# An antibody interface on thymidylate kinase

The target is thymidylate kinase (dtmk-1) from Caenorhabditis elegans, an enzyme that phosphorylates dTMP to dTDP. The site lies mostly toward its C-terminus, where strands, helices and loops present a mixture of charged, polar and nonpolar groups.

Target: MATDQKRGLLIVFEGLDRSGKSTQAKRLVESINKKSTESGDASSSPSAVLQAFPDRSSSIGKLIDQYLRKEIDMDEHALHLLFSADRFSKNQMIRDNIAKGIDVICDRYCYSGVAYSLAKGLPEQWVRSSDVGLPKPDAVLFFDVSPEVAAQRGGFGEERLETATIQQKVAAVMPTLRDDAYWKTVNADGDLDSVEKNVFRIYENLDREKPFESLEKI

Starting antibody Fv: VH: QITLKESGPTLVKPTQTLTLTCTVSGFSLSSYGVHWIRQPPGKALEWLGVIYTGGSTDYNAAFMSRLTITKDNSKNQVVLTMNNMDPVDTATYYCARKGYYGWGSYFDYWGQGTLVTVSS VL: DIQMTQSPSSLSASVGDRVTITCKASQDIYDYVAWYQQKPGKAPKLLIYDASNLETGVPDRFSGSGYGTDFTFTISSLQPEDIATYFCQQYDNYPLTFGQGTKLEIK

This is the structural model for those sequences.
Amino acid sequence: MATDQKRGLLIVFEGLDRSGKSTQAKRLVESINKKSTESGDASSSPSAVLQAFPDRSSSIGKLIDQYLRKEIDMDEHALHLLFSADRFSKNQMIRDNIAKGIDVICDRYCYSGVAYSLAKGLPEQWVRSSDVGLPKPDAVLFFDVSPEVAAQRGGFGEERLETATIQQKVAAVMPTLRDDAYWKTVNADGDLDSVEKNVFRIYENLDREKPFESLEKI
Amino acid sequence: QITLKESGPTLVKPTQTLTLTCTVSGFSLSSYGVHWIRQPPGKALEWLGVIYTGGSTDYNAAFMSRLTITKDNSKNQVVLTMNNMDPVDTATYYCARKGYYGWGSYFDYWGQGTLVTVSS
Amino acid sequence: DIQMTQSPSSLSASVGDRVTITCKASQDIYDYVAWYQQKPGKAPKLLIYDASNLETGVPDRFSGSGYGTDFTFTISSLQPEDIATYFCQQYDNYPLTFGQGTKLEIK
């Protein structure tokens, strides 16, 4: 039984803290849903949804949140696996939305999990294996911001993974995860409105006709 | 120092298969894809195709029936194979790397190019 | 395929002159345009990407503008070392396509 409705897109936003990626993820979801309403195609269901990782409202995410707020400590291997488990806990929801034609915009994904664990010195093969089987994004938008612009945006250093040392190591690792077949680098030094326009151009150019696939490697 | 260098035969007979190797230095093929572009004498550049970091490819439809791009990350090599060469395929062949910023495929580093002449 | 029509095909100007070269795309390509300099026997050198962004290390006498279908490349004050062929490239859609080039000479 074929449906007339095209599948949704899985779009992942990655980048360092203070890159503006979270703001841009929210703006993209709002823009998609506004355009859907204005076209008169709107149902009671949204055309796009936002999914942040970690999902701090879930059972797994609450434990991760306690770690990030420095309320508990835990083994780095255990933490890596909890971040991966948090993503897998949303696997079916992501696949179901995509099948219904609803775009899923992820604020962070497995690339963050890998980059932070590699930055901490965990074994590379082990770190890369845990997220195999998650849905493969149709695009990864990597928000690249200069250190100078990032420093001006505030909010730095309140949580465990927000130190300058960790961020420098993650900045060195993240480009090594890039697959330019579906990764797009966004210059995030511009103002929020100009970056928003570029993000929407990327979104409009994505192909909905490709098969929806699972990750085999990162 | 980022470099790309094309190597291979400079003369090929019609119907033969061309094989060119692009050797890269100063960056990893696991982190960047590589494109092939050619320039016929006195004519505009023509994009041939790309091999991405994960090993998938995209080809210009005009050449896709006779074009294959492969790579070996451990050897820092990207290989262009083009079957059934014809005198109209005479060109300088370049390999190039996509620039870091912006949308899409513009090229910040190019090899010096190698002229391939197709004649009997 | 997206056709890039570049003009003029050749241009002769004096040192210090303002030089303007244009590219016209056969369809809307937003600002997905790059400009290259190519000297005889050499590989192209990237000057500008995304229609107006100057590549690192490129002198600021080079500039670009445009959006949609019409794009302009400018040298604000021509220098002797700017003798070359200049061409545009679109990257909105595959296949990537290039203008035919403008051969720039000094009088």

Both the structures and the verdicts on whether an edit strengthens, weakens or preserves binding are computed, not measured. Numbering is sequential along each chain. Antibody residues carry the label VH or VL, and all others belong to the target.

## The first and second VH loops

Q: Round 1 makes VH Ser31Asn in CDR-H1 and VH Thr53Ser in CDR-H2. The starting design has no reliable pose from which to read contacts. How do these edits affect the predicted thermodynamic favourability of binding?

A: It goes up, and this becomes the running best. The VH Asn31 backbone hydrogen-bonds to target Arg178, while VH Ser53 bonds to Asp180 through both side chain and backbone. Dropping threonine's methyl may let the loop settle against Asp180, though the edits are not separated here.

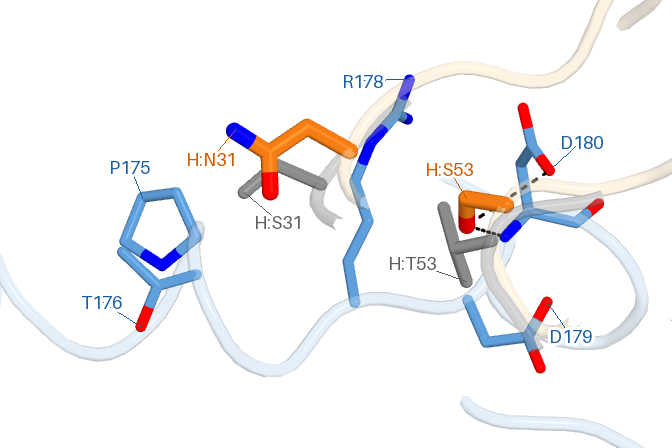
VH Thr53Ser and Ser31Asn beside target Pro175, Arg178 and Asp180, with old side chains gray, new ones orange and target residues blue. Dashes in these pictures mark polar contacts in a single prediction; the text follows the consensus of the predictions, so the two can differ.

Q: Round 2 pairs VH Asn31Ser with VL Asn53Arg in CDR-L2. VH Asn31 bonds to Arg178 by its backbone, and VL Asn53 has no lasting contact. Is the binder improved?

A: It appears not; predicted binding hardly changes, and neither edit is kept. VH Ser31 makes the same bond, which needs no particular side chain, and VL Arg53 only grazes Asn198.

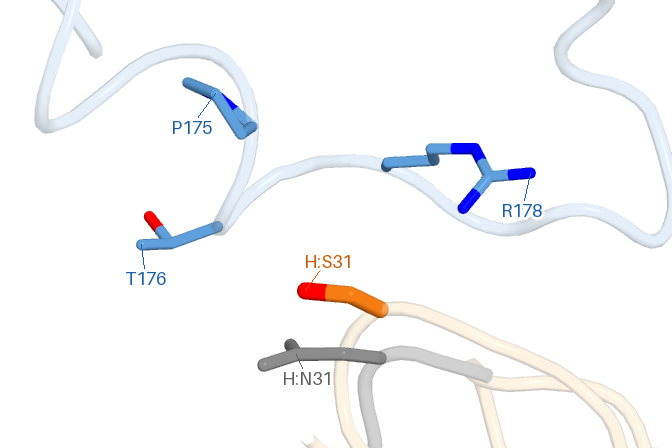
VH Asn31Ser near target Pro175, Thr176 and Arg178.

Q: Round 3 combines VH Asn31Ser, at that Arg178 contact, with VH Tyr106His, at a CDR-H3 position with no regular target partner. Where does this variant stand relative to the running best?

A: About level in predicted binding, so it is set aside. VH Ser31 brushes Pro175, Arg178 and Asp180, and VH His106 finds no partner either.

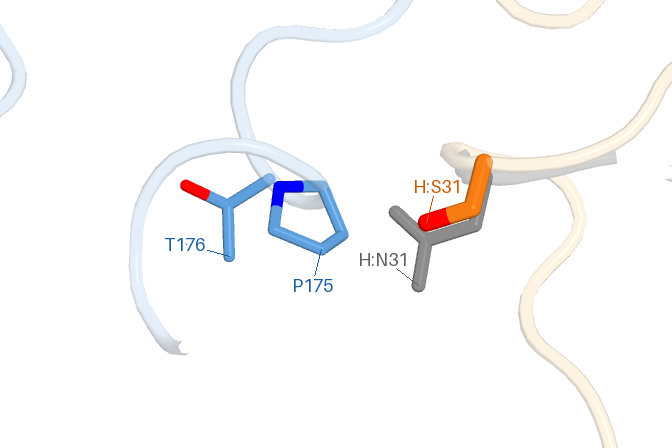
VH Asn31Ser near target Pro175 and Thr176.

## CDR-H3 and its neighbouring loops

Q: Round 4 makes VH Gly99Asp in CDR-H3, where the glycine has no steady hold on the target. What happens to the computed favourability of binding?

A: It rises, and the edit is kept. VH Asp99 also lacks a steady partner, so contacts do not explain the gain.

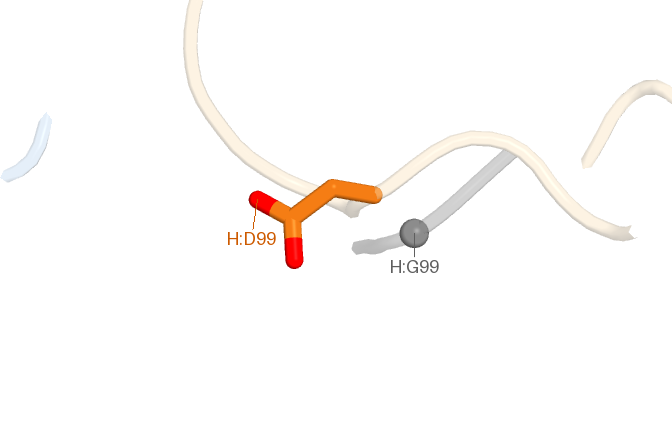
VH Gly99Asp, with no target residue close enough to draw.

Q: Round 5 makes VH Asn31Ser, VH Asp99Gly and VL Asn53Tyr. Of the old residues, only VH Asn31 engages the target, at Arg178. Do these edits improve the binder?

A: Apparently not; the prediction is about the same, and the running best stays. VH Ser31 makes only glancing contacts, and the other two make no lasting ones. Elsewhere, VH Tyr100 gains a hydrogen bond to Asp144 and VH Trp103 rests against Leu206, without net benefit.

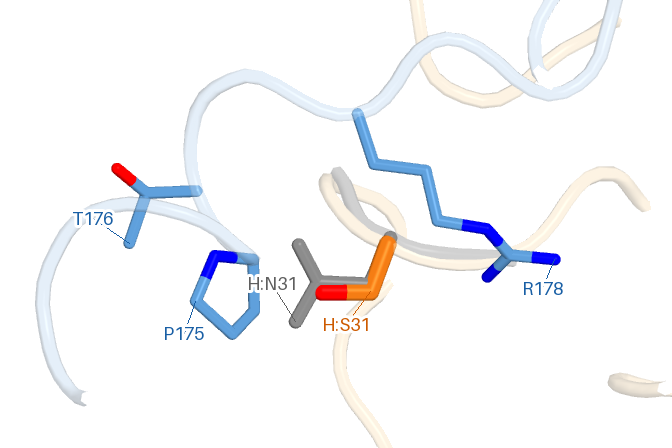
VH Asn31Ser with target Pro175, Thr176 and Arg178.

Q: Round 6 makes VH Ser53His. The serine hydrogen-bonds to the backbones of Arg178 and Asp180 and to the Asp180 side chain. Where does the variant stand in predicted binding?

A: Far behind the running best, and it is dropped. The antibody can no longer be placed with confidence. A small hydroxyl probably fits this target loop in a way that a bulky imidazole ring cannot.

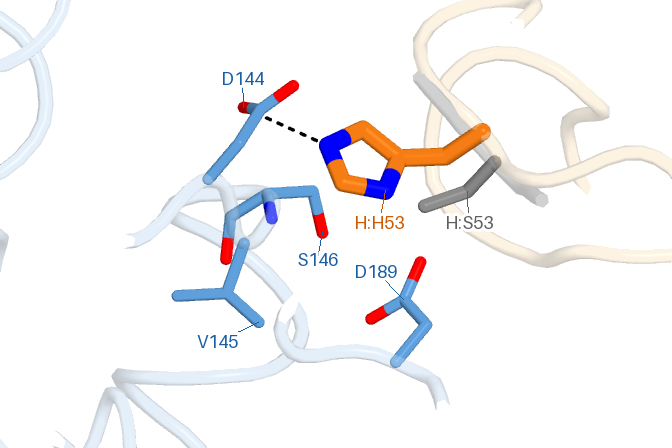
VH Ser53His, with the old binder laid onto the new pose, near target Asp144, Val145, Ser146 and Asp189.

Q: Round 7 makes VH Asn31Ser alone, at the backbone contact with Arg178. How is the predicted favourability of binding affected?

A: It goes up, and serine is carried forward. The Arg178 bond persists, while VL Tyr32 stops packing against Asn205. These contacts do not explain the gain, and the earlier combinations containing this edit come out level, so its value may depend on context.

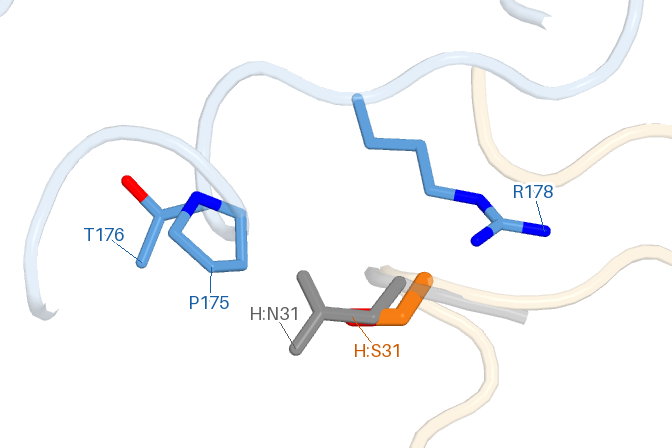
VH Asn31Ser alongside target Pro175, Thr176 and Arg178.

Q: Round 8 makes VH Asp99Gly and VH Ser105Asp in CDR-H3, VL Asn53Arg in CDR-L2 and VL Tyr91His in CDR-L3. None of the old residues consistently touches the target. Is the binder improved?

A: It appears so in the prediction, and all four are kept. Only VL Arg53 gains a direct contact, its long side chain hydrogen-bonding to Asn198. VH Lys98 now lies against Asp180 and bonds to its backbone, but also approaches the like-charged Lys184. No single edit can take the credit.

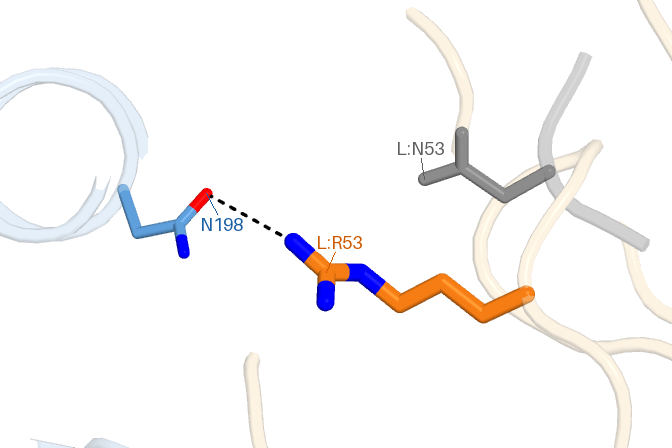
VL Asn53Arg beside target Asn198.

Q: Round 9 makes VH Gly102Asn in CDR-H3, where the glycine pairs backbone to backbone with Thr185 on a target strand. Where does this variant stand against the running best?

A: Behind it in predicted binding, so glycine stays. VH Asn102 keeps the pairing and adds a hydrogen bond to Asn198, while VH Gly54 bonds to Lys217. VH Tyr100 takes over the Asp144 bond from VH Tyr101, and VH Lys98 loses its Asp180 bond and leaves Lys184. Making room for a side chain may shift the loop at a cost the new bonds cannot repay.

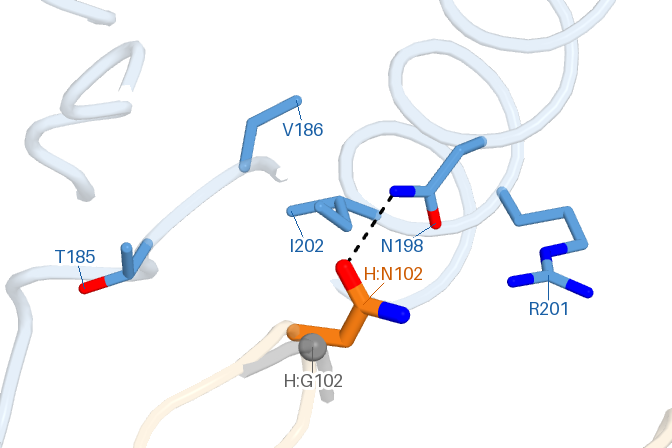
VH Gly102Asn among target Thr185, Val186, Asn198, Arg201 and Ile202.

## The VL loops and their VH neighbours

Q: Round 10 makes VL Asp92Asn in CDR-L3, where the aspartate forms a salt bridge with Arg208. How does the computed favourability of binding respond?

A: It is essentially unaffected, and the edit is not kept. The neutral amide hydrogen-bonds to Asn205 instead. VH Gly54 gains a bond to Lys217 and VH Tyr101 packs against Asp144, while VL Arg53 loses its Asn198 bond. The salt bridge seems replaceable.

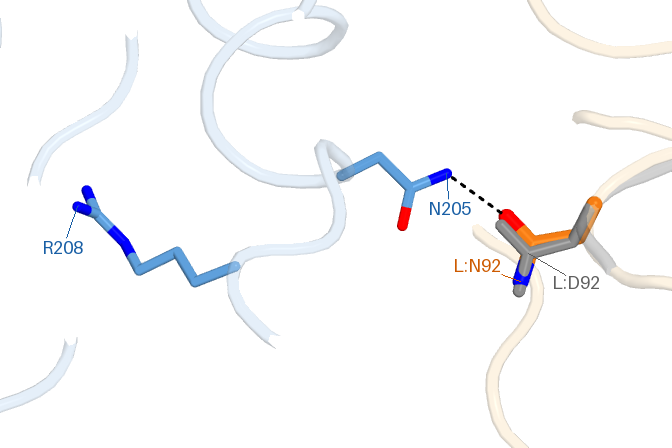
VL Asp92Asn near target Asn205 and Arg208.

Q: Round 11 makes VH Ser53Tyr and VH Tyr100Trp. The serine bonds to Arg178 and Asp180, while the CDR-H3 tyrosine lies against Arg178 and Thr185 and bonds to the latter by its backbone. Does this pair improve the binder?

A: It appears not; predicted binding worsens greatly, and the pair is discarded. No dependable pose remains. As in round 6, a ring at VH 53 may crowd the target loop, although the larger tryptophan could also contribute.

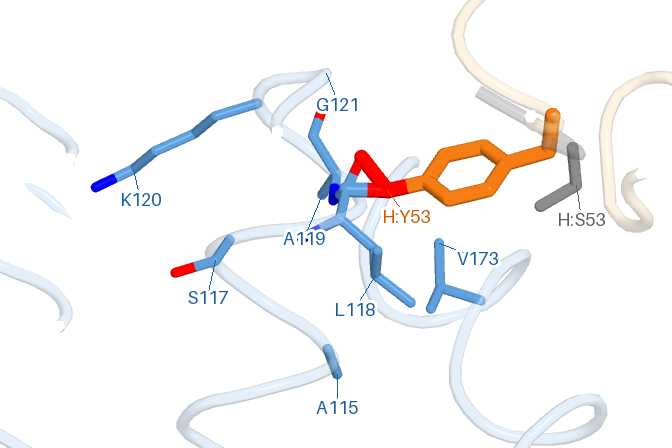
VH Ser53Tyr, with the old binder laid onto the new pose, near target Ser117, Leu118, Lys120 and Val173.

Q: Round 12 makes VL Arg53Tyr, replacing the residue that hydrogen-bonds to Asn198. Where does the variant stand in modelled binding?

A: Behind the running best, which keeps its arginine. The tyrosine only skims Asn198, and VH Lys98 withdraws from Asp180 and Lys184. VH Tyr101 gains packing against Asp144, and VL Tyr30 engages Asn205 and Arg208. Round 10 loses the Asn198 bond without penalty, so that bond alone is unlikely to explain the drop.

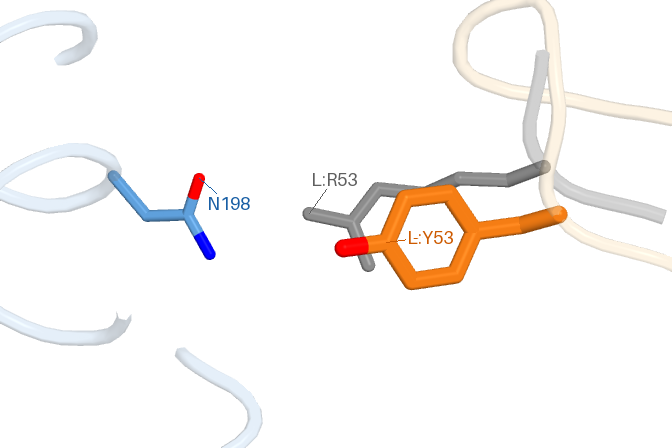
VL Arg53Tyr beside target Asn198.

Q: Round 13 makes VH His35Asn in CDR-H1 and VL Leu96Trp in CDR-L3, replacing two residues without steady target contacts. How is the predicted favourability of binding affected?

A: It goes up, and both edits are carried forward. Neither new residue engages the target, while VH Lys98 loses both its Asp180 hydrogen bond and its closeness to Lys184. Such positions usually lie where VH meets VL, so better support for the loops is possible, but the contacts do not establish a cause.

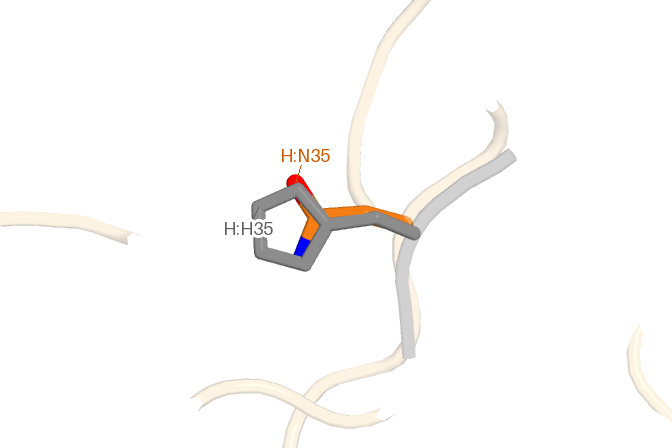
VH His35Asn, with no target residue near enough to show.

Q: Round 14 makes VL Ser52Asp and VL Arg53Asn in CDR-L2. In the running best, neither old residue now holds a target contact. Is the binder improved?

A: It appears not; predicted binding is much the same, and neither edit is kept. The new residues make no lasting contact either, suggesting that the arginine is not essential here.

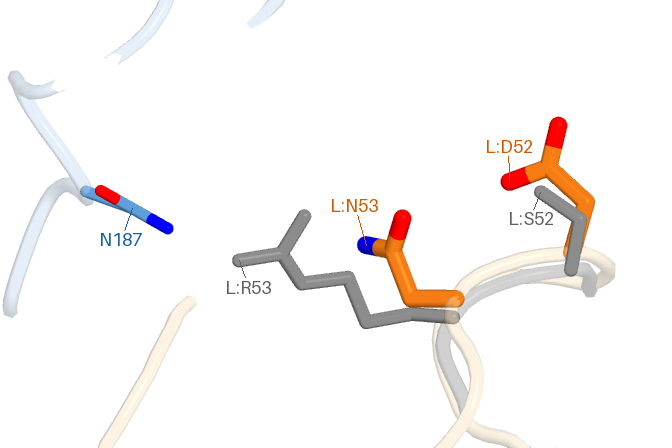
VL Ser52Asp and Arg53Asn near target Asn187.

## Across the VH face

Q: Round 15 makes VH Tyr52Val in CDR-H2, with VH Lys98Asn and VH Tyr101His in CDR-H3. VH Tyr52 rests on Asp180 and Ala181, and VH Lys98 on Asp180. VH Tyr101 hydrogen-bonds to Asp144 and covers it along with Thr185, Val186 and Asn187. Where does this variant stand?

A: Far behind the running best in predicted binding, and it is dropped. It has no trustworthy pose. Shrinking three contacting side chains probably removes too much packing, though their separate shares are unknown.

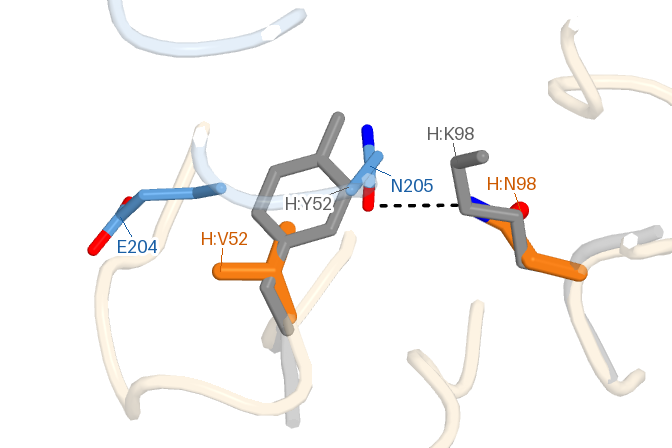
VH Tyr52Val and Lys98Asn, with the old binder laid onto the new pose, near target Glu204 and Asn205.

Q: Round 16 makes VH Ser31Val, where the serine's backbone bonds to Arg178. What happens to the computed favourability of binding?

A: It is about unchanged, so serine stays. Valine preserves the bond and adds nonpolar packing against Pro175. VL Tyr30 engages Arg208, but VL Asp92 loses a bond to Asn205 and VH Lys98 nears the like-charged Arg178. These shifts may cancel.

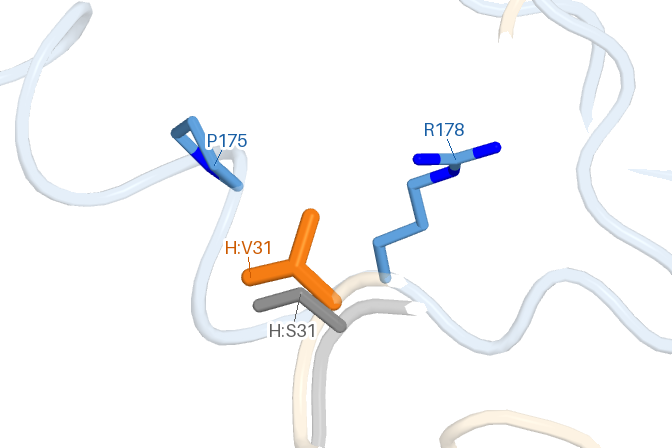
VH Ser31Val beside target Pro175 and Arg178.

## The whole interface

The overall best is the round 13 design, predicted to bind far better than the start. It carries VH His35Asn, Thr53Ser and Ser105Asp, with VL Asn53Arg, Tyr91His and Leu96Trp.

Final design: VH: QITLKESGPTLVKPTQTLTLTCTVSGFSLSSYGVNWIRQPPGKALEWLGVIYSGGSTDYNAAFMSRLTITKDNSKNQVVLTMNNMDPVDTATYYCARKGYYGWGDYFDYWGQGTLVTVSS VL: DIQMTQSPSSLSASVGDRVTITCKASQDIYDYVAWYQQKPGKAPKLLIYDASRLETGVPDRFSGSGYGTDFTFTISSLQPEDIATYFCQQHDNYPWTFGQGTKLEIK

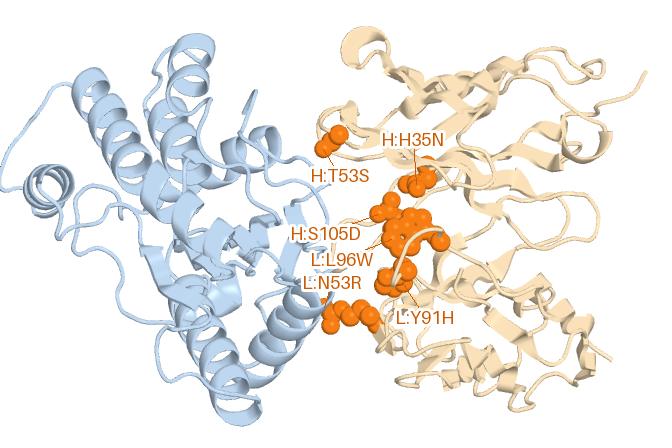
The final complex, with the target pale blue, the binder pale orange and side chains that differ from the start as orange spheres.

Against the target loop from Arg178 to Ala181, the predictions favour a small hydroxyl at VH 53, backbone bonds from VH 31, 33 and 54, and packing from VH Tyr52 and VH Lys98. VH 31 tolerates serine, asparagine or valine, probably because its main contact uses the backbone.

Along the target strands, they favour aromatic CDR-H3 residues around a glycine. VH Tyr100 and VH Gly102 bond to Thr185, VH Tyr101 reaches Asp144, and VH Trp103, never edited, lies against Lys184, Ile202, Asn205 and Leu206. VL supplies polar contacts, with VL Asp31 forming a salt bridge to Arg201 and either aspartate or asparagine at VL 92 bonding to Asn205.

The predictions argue against rings at VH 53, asparagine at VH 102, exchanging VL Arg53 for tyrosine, and shrinking VH 52, 98 and 101 together. They also favour exploring positions just outside the contact surface, where several of the retained edits lie.